The surface considered here sets a mixed chemical problem. It offers a greasy patch of leucine and isoleucine, which rewards close nonpolar contact, but acidic side chains surround that patch and a single arginine sits among them. A binder must therefore cover the nonpolar centre while meeting negative charge at the edges and one positive charge within. The target is a transcriptional regulator with an XRE-family helix-turn-helix (HTH) domain from Micrococcaceae, and the sequence shown may be only one domain of it. The binder is a nanobody, a single antibody domain that makes contact mainly through three loops, CDR1 to CDR3. All structures and binding outcomes below are calculated; none has been measured.

Target sequence: MNGSTPSDPRPSDPPSTARIGQALREARAMEGLSQRIIAELSGISERTLRDIERGSPSPSLGSVLAVAETLGMTLEARR

Starting nanobody: EVQLVESGGGLVQPGGSLRLSCAASGSTSSIILMAWYRQAPGKGRELVAGILRDGSTDYADSVKGRFTISRDNAKNTLYLQMNSLRPEDTAVYYCAFYRYSSGSGSLLSYWGQGTLVTVSS

Folding the sequences together gives this model.
Amino acid sequence: MNGSTPSDPRPSDPPSTARIGQALREARAMEGLSQRIIAELSGISERTLRDIERGSPSPSLGSVLAVAETLGMTLEARR
Amino acid sequence: EVQLVESGGGLVQPGGSLRLSCAASGSTSSIILMAWYRQAPGKGRELVAGILRDGSTDYADSVKGRFTISRDNAKNTLYLQMNSLRPEDTAVYYCAFYRYSSGSGSLLSYWGQGTLVTVSS
């Protein structure tokens, strides 16, 4: 997160948690799978998955990675 | 390698019932999710019902109380009992089985060819 606005760490960019959460939600929606199914497969609660998809910073990195792996996705750190 | 064949579709009047079957060949011991999807003409594919390895189920809101997903592990077959059918249920129905690949852990899916259900007077 960078910047003082609630929705944009830089003036034009959303926070990384929001971008990642949206990407995971879109991948789940593309498969047509419910949050309940993805949460169960990922070993997390449905509430944690909702928080992840909303871009909340509170879920652990481990939970976010578990969801990505459930959906056949990888997360990368880039310069 | 898993191959899936759906059957049981057909023409039925509103209020009627059908039972769909999805016969699997090949090893299914590593399957973690079995599901029914449907695709109506001109629309996207949607999840109808799913059953996880532990037996927990999930249903689309539009079918709750009318459809029941079940499986028979001895026959290697997934079922969808469809009751109180409506014209809006008209679609091609597909079964899908999911597993993780060995090694990488990627989610893999296997799909049948589909069976047509038409609900019309």

Residues are numbered sequentially along each chain as shown. On the target, L33, I37, I38 and L41 supply the nonpolar surface, E31, E40 and E69 the acids, and R36 the positive charge. In the starting model, the binder's I32 and L33 (CDR1) cover the target's L41 and the target's L33 and I37, respectively. Binder Y37, in the framework, hydrogen-bonds to the backbone of target E31. In CDR2, binder L52 lies against target E40 and L41, and binder D58 hydrogen-bonds to target S34. Each step below changes the baseline, the best design so far, and a variant replaces it only if its predicted binding is better.

### Step 1: D54→A, D58→E, Y98→P

Two changes fall in CDR2 and one in CDR3. Binder D54 sits near target E40, acid facing acid. Binder D58 hydrogen-bonds to target S34 and rests against I37, while binder Y98 lightly meets target E31 and L33. According to the structural model, the three changes together decrease binding to the target, and the baseline stays. The variant has no reliably placed interface, so contacts cannot explain the loss. One possible cause is the longer side chain of E58, which keeps the acid but may not fit where aspartate did.

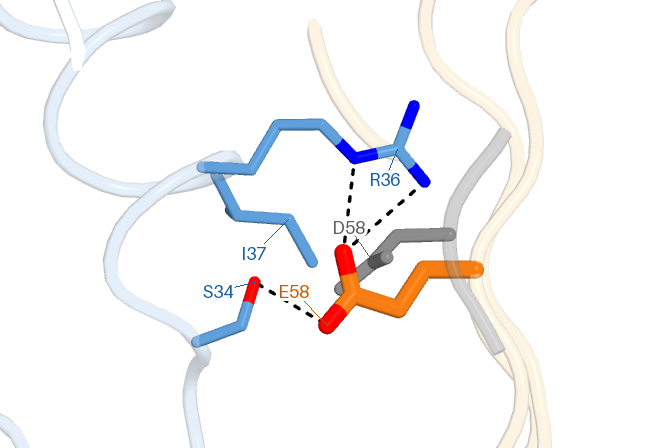
Close-up of D58→E near target S34, R36 and I37, with the old side chain in gray, the new one in orange and the target in blue. Throughout, dashed lines are the polar contacts of just the one model drawn; only those that persist from model to model count as bonds in the text.

### Step 2: L52→M, G105→K

Binder L52, in CDR2, lies against target E40 and L41. Binder G105, in CDR3, has no lasting contact with the target. When L52→M and G105→K are modeled together, the complex is predicted to be stabilized, and this variant becomes the baseline. M52 still lies against target E40 but no longer against L41, while K105 now reaches target E69. Lysine's positive charge beside an acid is a plausible source of the gain, though the two changes are not separated.

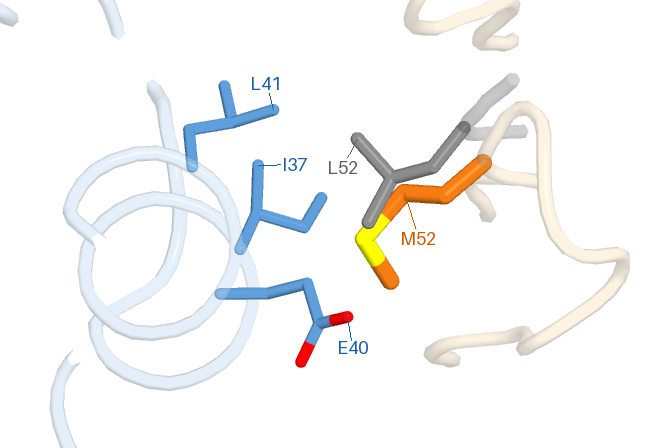
Close-up of L52→M with target I37, E40 and L41.

### Step 3: D58→W, L107→H

In the new baseline, binder D58 hydrogen-bonds to target S34 and touches both R36 and I37. Binder L107, in CDR3, grazes target L33 and T70. If D58→W and L107→H are introduced, the predicted verdict for binding is marked impairment, so the baseline is kept. The model does not settle on a dependable arrangement for this pair. Tryptophan is bulky and lacks the negative charge that aspartate places near target R36, which may contribute to the loss.

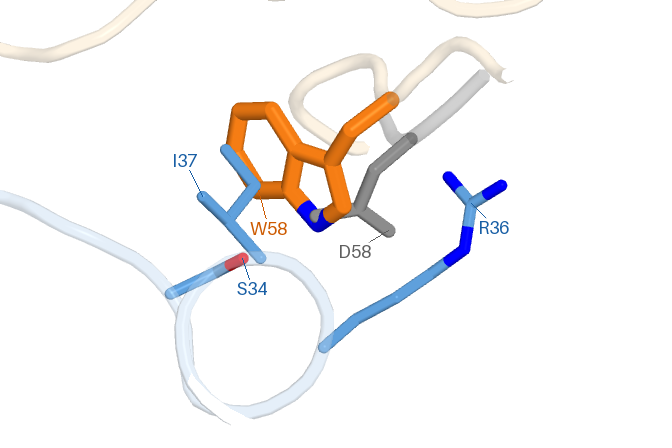
Close-up of D58→W with target S34, R36 and I37.

### Step 4: Y98→W, Y100→M

Both changes are in CDR3. Binder Y98 lies against target L33, and binder Y100 makes slight contact with target L41. Predicted binding by the Y98→W, Y100→M variant trails that of the baseline by a wide margin, and the baseline is retained. No trustworthy contacts are available for either new residue. Both replacements are largely nonpolar, so nonpolar character alone is evidently not enough here; tryptophan's extra size may be a difficulty.

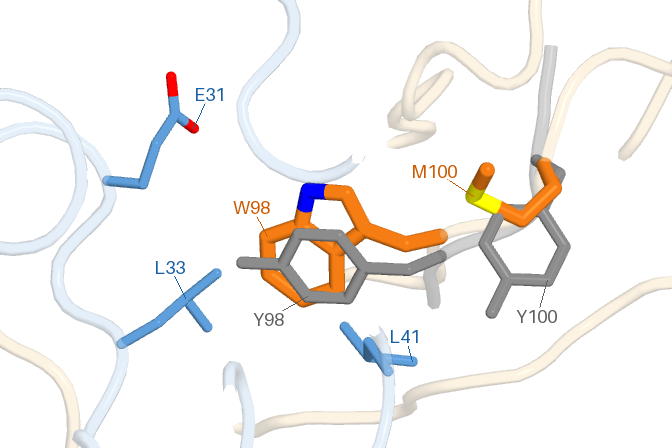
Close-up of Y98→W and Y100→M with target E31, L33 and L41.

### Step 5: Y98→N, L107→T

The same tyrosine against target L33 is changed again, now alongside binder L107, which has only light contact with target L33 and T70. Y98→N with L107→T appears to compromise predicted binding severely, and the baseline does not move. The interface is again left unresolved. Both replacements are smaller and more polar than the residues they replace, a likely handicap beside a nonpolar surface, but the share of each is unknown.

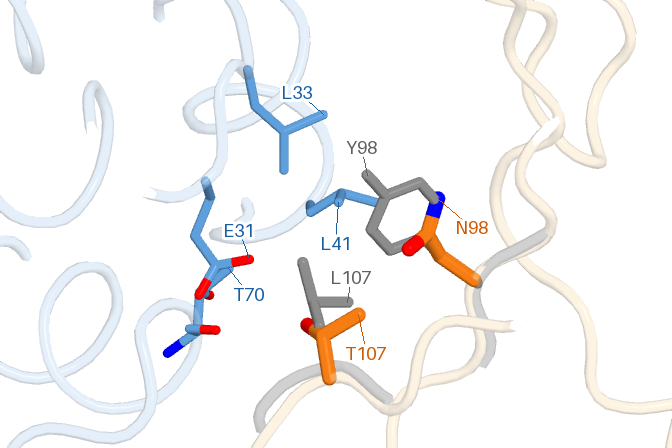
Close-up of Y98→N and L107→T, laid onto the earlier design's pose, with target E31, L33, L41 and T70.

### Step 6: L33→A, T57→D

Binder L33, in CDR1, sits against the target's own L33 and I37. Binder T57, in CDR2, hydrogen-bonds to target R36 through its backbone. Predicted affinity for the L33→A, T57→D variant goes down steeply, and the baseline remains. Neither new residue can be placed with assurance. Alanine removes much of leucine's nonpolar bulk, which probably costs contact with the greasy patch. The effect of D57 cannot be separated from it.

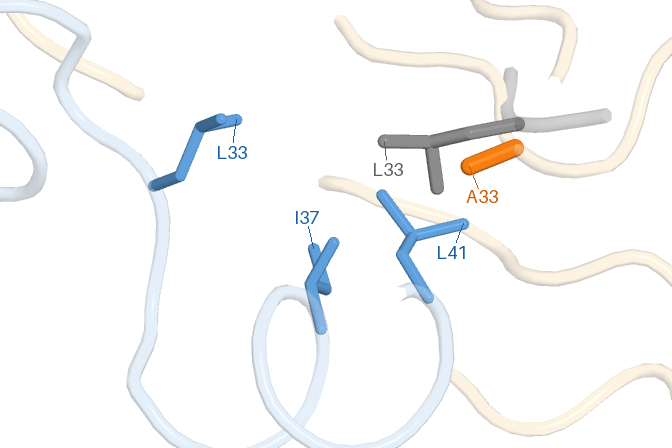
Close-up of L33→A with target L33, I37 and L41.

### Step 7: I32→L, S106→V

Binder I32, in CDR1, covers target L41. Binder S106, in CDR3, lightly touches target E69, T70 and G72. According to the structural model, I32→L with S106→V decreases binding to the target, and the variant is set aside. Its contacts are too uncertain to read. Valine puts a nonpolar side chain beside an acidic, polar edge, which may be part of the reason; the exchange of isoleucine for leucine may matter too.

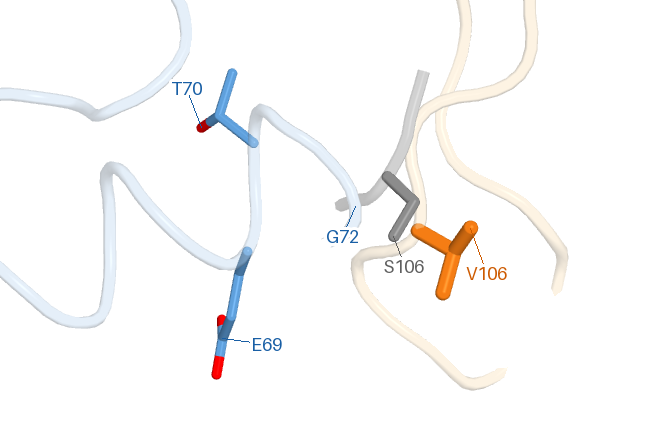
Close-up of S106→V with target E69, T70 and G72.

### Step 8: D58→E, S106→F

Binder D58 still hydrogen-bonds to target S34 and contacts R36 and I37, and binder S106 still lies lightly along target E69, T70 and G72. When D58→E and S106→F are modeled together, the complex is predicted to be destabilized, and the baseline holds. The model offers no settled view of the new contacts. Phenylalanine is large and nonpolar for a polar edge, and E58 is longer than aspartate; either could contribute.

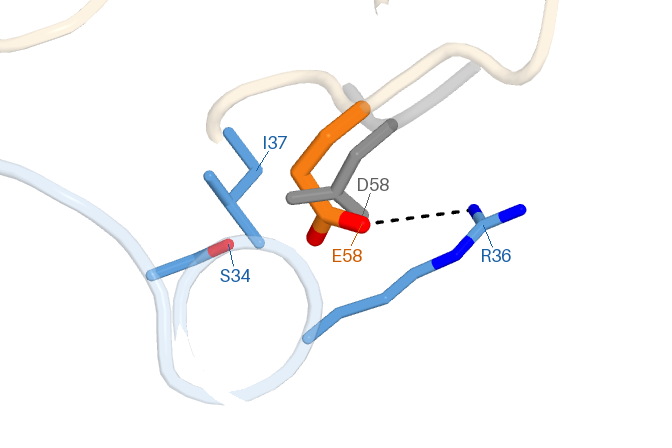
Close-up of D58→E with target S34, R36 and I37.

### Step 9: Y98→F, K105→N

Binder Y98 rests against target L33, and binder K105 against target E69. If Y98→F and K105→N are introduced, the predicted verdict for binding is severe impairment, and the baseline is unchanged. The variant's interface cannot be read with confidence. Asparagine removes the positive charge facing target E69, a probable cost. F98 keeps the aromatic ring and loses only the hydroxyl, and whether that matters is not isolated.

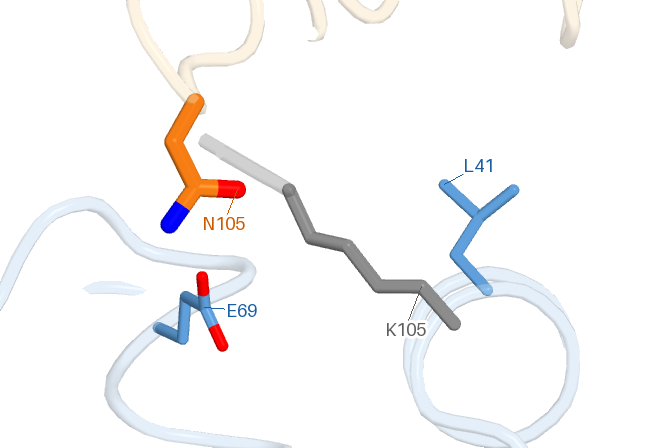
Close-up of K105→N, laid onto the earlier design's pose, with target L41 and E69.

### Step 10: L33→S, D58→S

Binder L33 lies on target L33 and I37. Binder D58 bonds to target S34 and contacts R36 and I37. Predicted binding by the L33→S, D58→S variant trails that of the baseline badly, and the baseline stands. No firm contacts emerge for either serine. The pair gives up nonpolar bulk at one position and negative charge at the other, and both losses are plausible causes.

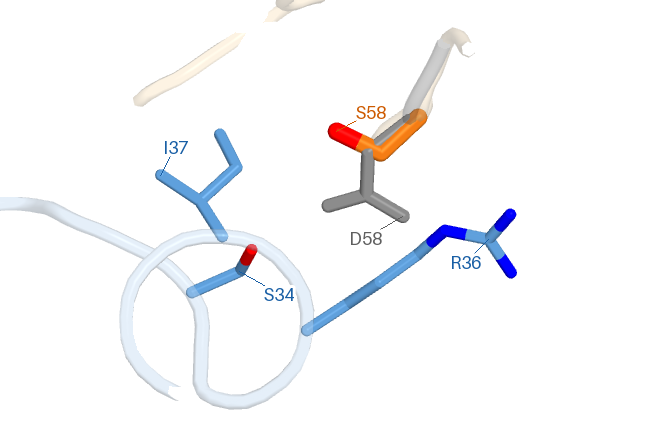
Close-up of D58→S, laid onto the earlier design's pose, with target S34, R36 and I37.

### Step 11: D54→S, Y100→F

Binder D54 places its negative charge close to target E40. Binder Y100 makes only slight contact with target L41. D54→S with Y100→F appears to boost predicted binding greatly, and the variant becomes the baseline. S54 now hydrogen-bonds to target E40, as does the unchanged binder S56, and F100 settles against target L41. Relief of the repulsion between two acids is a likely contributor, alongside the added nonpolar contact; the model does not divide the credit.

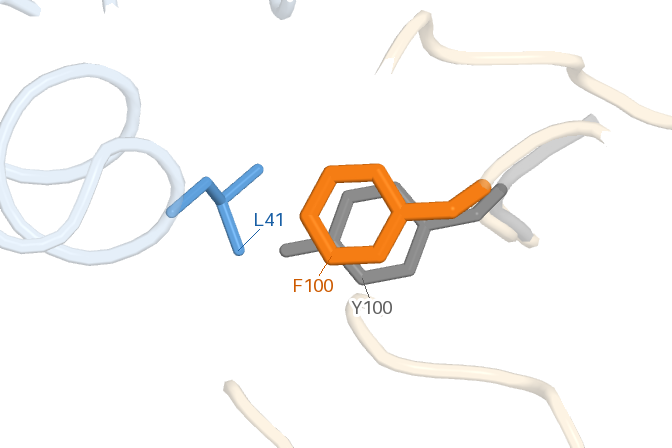
Close-up of Y100→F with target L41.

### Step 12: D58→Q, Y98→I

Binder D58 keeps its hydrogen bond to target S34 and its contacts with R36 and I37, while binder Y98 lies against target L33. Predicted affinity for the D58→Q, Y98→I variant drops sharply, so the baseline is kept. The variant's contacts remain undetermined. Glutamine is polar but uncharged, so it cannot offer target R36 the attraction that aspartate does. Isoleucine also gives up an aromatic ring, and the two effects are entangled.

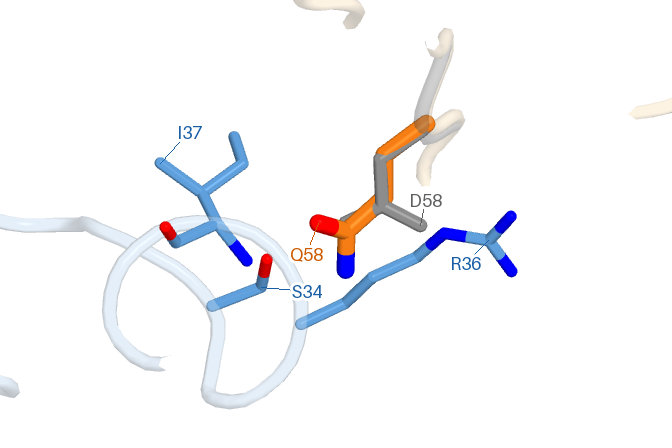
Close-up of D58→Q, laid onto the earlier design's pose, with target S34, R36 and I37.

### Step 13: S54→R, S56→N

Both serines are in CDR2, and both hydrogen-bond to target E40. According to the structural model, S54→R with S56→N leaves binding to the target about the same, so the baseline is not replaced. R54 forms a salt bridge with target E40, but N56 has only a faint contact there. The new charge pairing may simply offset the lost hydrogen bonds.

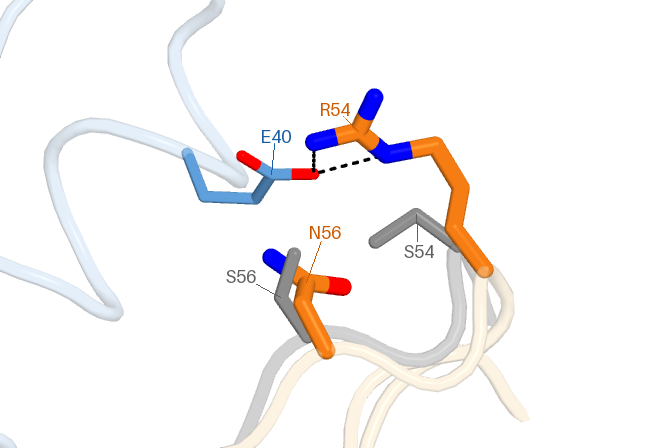
Close-up of S54→R and S56→N with target E40.

### Step 14: S104→T, S106→T

Both changes are in CDR3. Binder S104 touches target E69 slightly, and binder S106 lightly meets target E69, T70 and G72. When S104→T and S106→T are modeled together, the complex is predicted to be stabilized, and the variant becomes the baseline. T104 behaves much as serine did. T106 hydrogen-bonds to the backbone of target E69 and rests against G72. Threonine adds a little bulk while keeping a hydroxyl, which probably suits this edge.

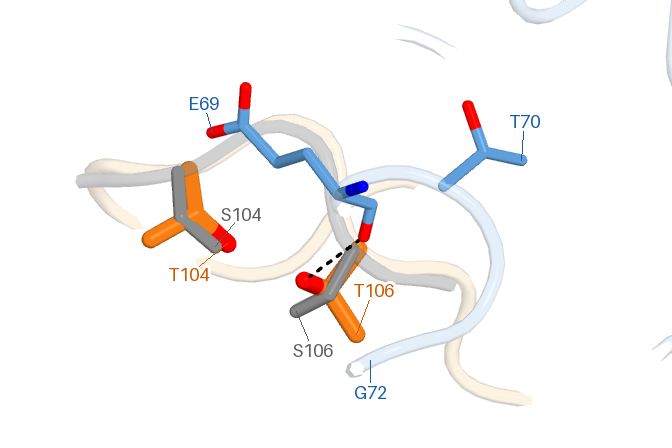
Close-up of S104→T and S106→T with target E69, T70 and G72.

### Step 15: I32→M, T57→I, D58→N

Binder I32 covers target L41, T57 is in slight contact with target R36, and D58 hydrogen-bonds to target S34 while touching R36 and I37. If all three changes are introduced, the predicted verdict for binding is heavy impairment, and the baseline remains. This time the contacts are legible. M32 has little hold on target L41, I57 is no closer to R36, and N58 keeps only I37. Binder Y37 also loses its hydrogen bond to the backbone of target G32. The missing negative charge at position 58 is one likely cause among several.

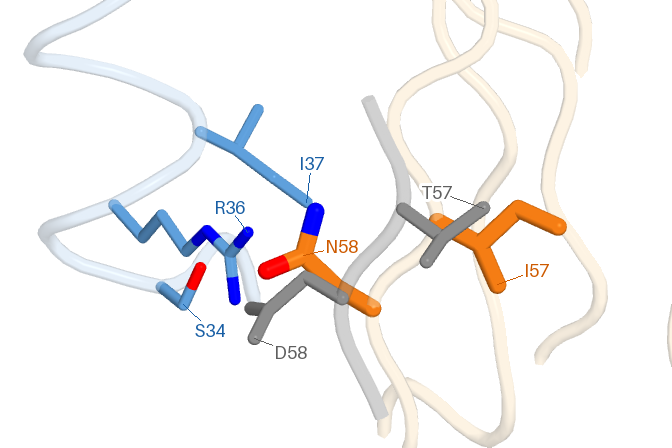
Close-up of T57→I and D58→N with target S34, R36 and I37.

### Step 16: L33→R, L107→M

Binder L33 sits against target I37. Binder L107 now lies against target L41 and T70, and its backbone hydrogen-bonds with the backbone of T70. Predicted binding by the L33→R, L107→M variant falls far short of the baseline, which is retained. The new interface is not resolved. Arginine brings charge to a nonpolar contact, a probable penalty; methionine stays nonpolar, and its part is unclear.

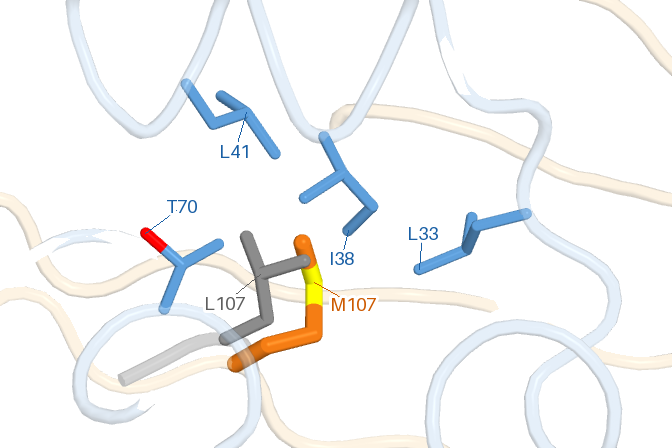
Close-up of L107→M with target L33, I38, L41 and T70.

### Step 17: I32→V, S101→R, S102→P

Binder I32 covers target L41, whereas binder S101 and S102, in CDR3, have no lasting contact with the target. I32→V, S101→R and S102→P together appear to boost predicted binding, and the variant becomes the baseline. V32 still covers target L41, and R101 and P102 remain without steady contacts. Binder F100 even loses its contact with L41. The listed contacts therefore do not explain the gain.

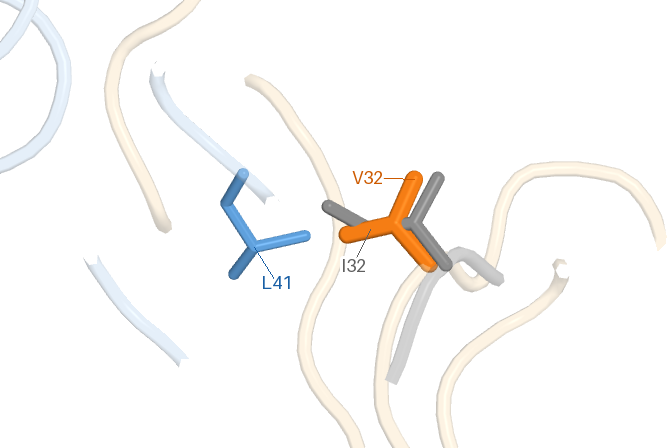
Close-up of I32→V with target L41.

### The final design

The design from step 17 is the overall best, and its predicted binding is far better than that of the starting nanobody.

Final nanobody: EVQLVESGGGLVQPGGSLRLSCAASGSTSSIVLMAWYRQAPGKGRELVAGIMRSGSTDYADSVKGRFTISRDNAKNTLYLQMNSLRPEDTAVYYCAFYRFRPGTKTLLSYWGQGTLVTVSS

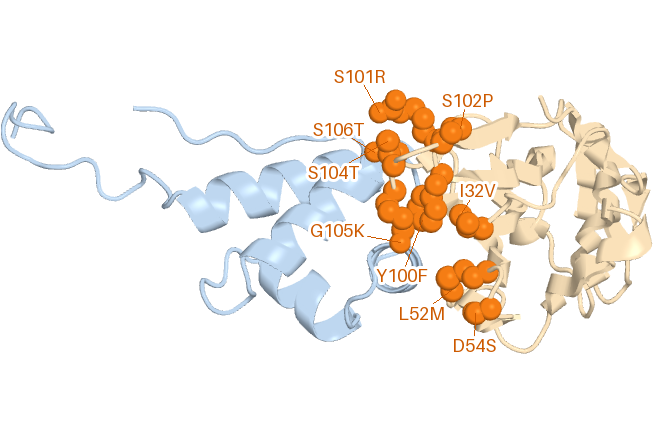
The whole final complex, with the target in pale blue, the binder in pale orange and the side chains that differ from the start as orange spheres.

### What this target wants from a binder

The predictions favor a nonpolar core. Binder L33 meets target I37 and L41, and its replacement by alanine, serine or arginine always accompanies a large loss. At binder position 32, isoleucine and valine both cover target L41, while the variants with leucine or methionine fare worse. Binder L107 contacts target L41 and T70, and histidine, threonine and methionine all appear in losing variants. Binder Y98 sits against target L33; proline, tryptophan, asparagine, phenylalanine and isoleucine all coincide with losses, so tyrosine is the safest choice.

Around that core, charge and polarity matter. Binder D58 is best left alone: in the final model it bonds to target S34 and forms a salt bridge with R36, and no variant with glutamate, tryptophan, serine, glutamine or asparagine there improves. Near target E40, the predictions favor serine at binder positions 54 and 56 over an acid at 54; arginine at 54 with asparagine at 56 does about as well. Near target E69, they favor lysine at 105 and threonine at 106, and disfavor valine or phenylalanine at 106. Binder Y37, never changed, hydrogen-bonds to the backbone of target G32 and is worth keeping.

What to avoid, then, is negative charge facing target E40, polar or shortened side chains over the leucine and isoleucine patch, and large nonpolar groups at the E69 edge. Every step combines changes, so these lessons describe patterns, not isolated effects. The value of F100, M52, R101 and P102 is especially uncertain: each arrives in a better variant, but none is tested alone.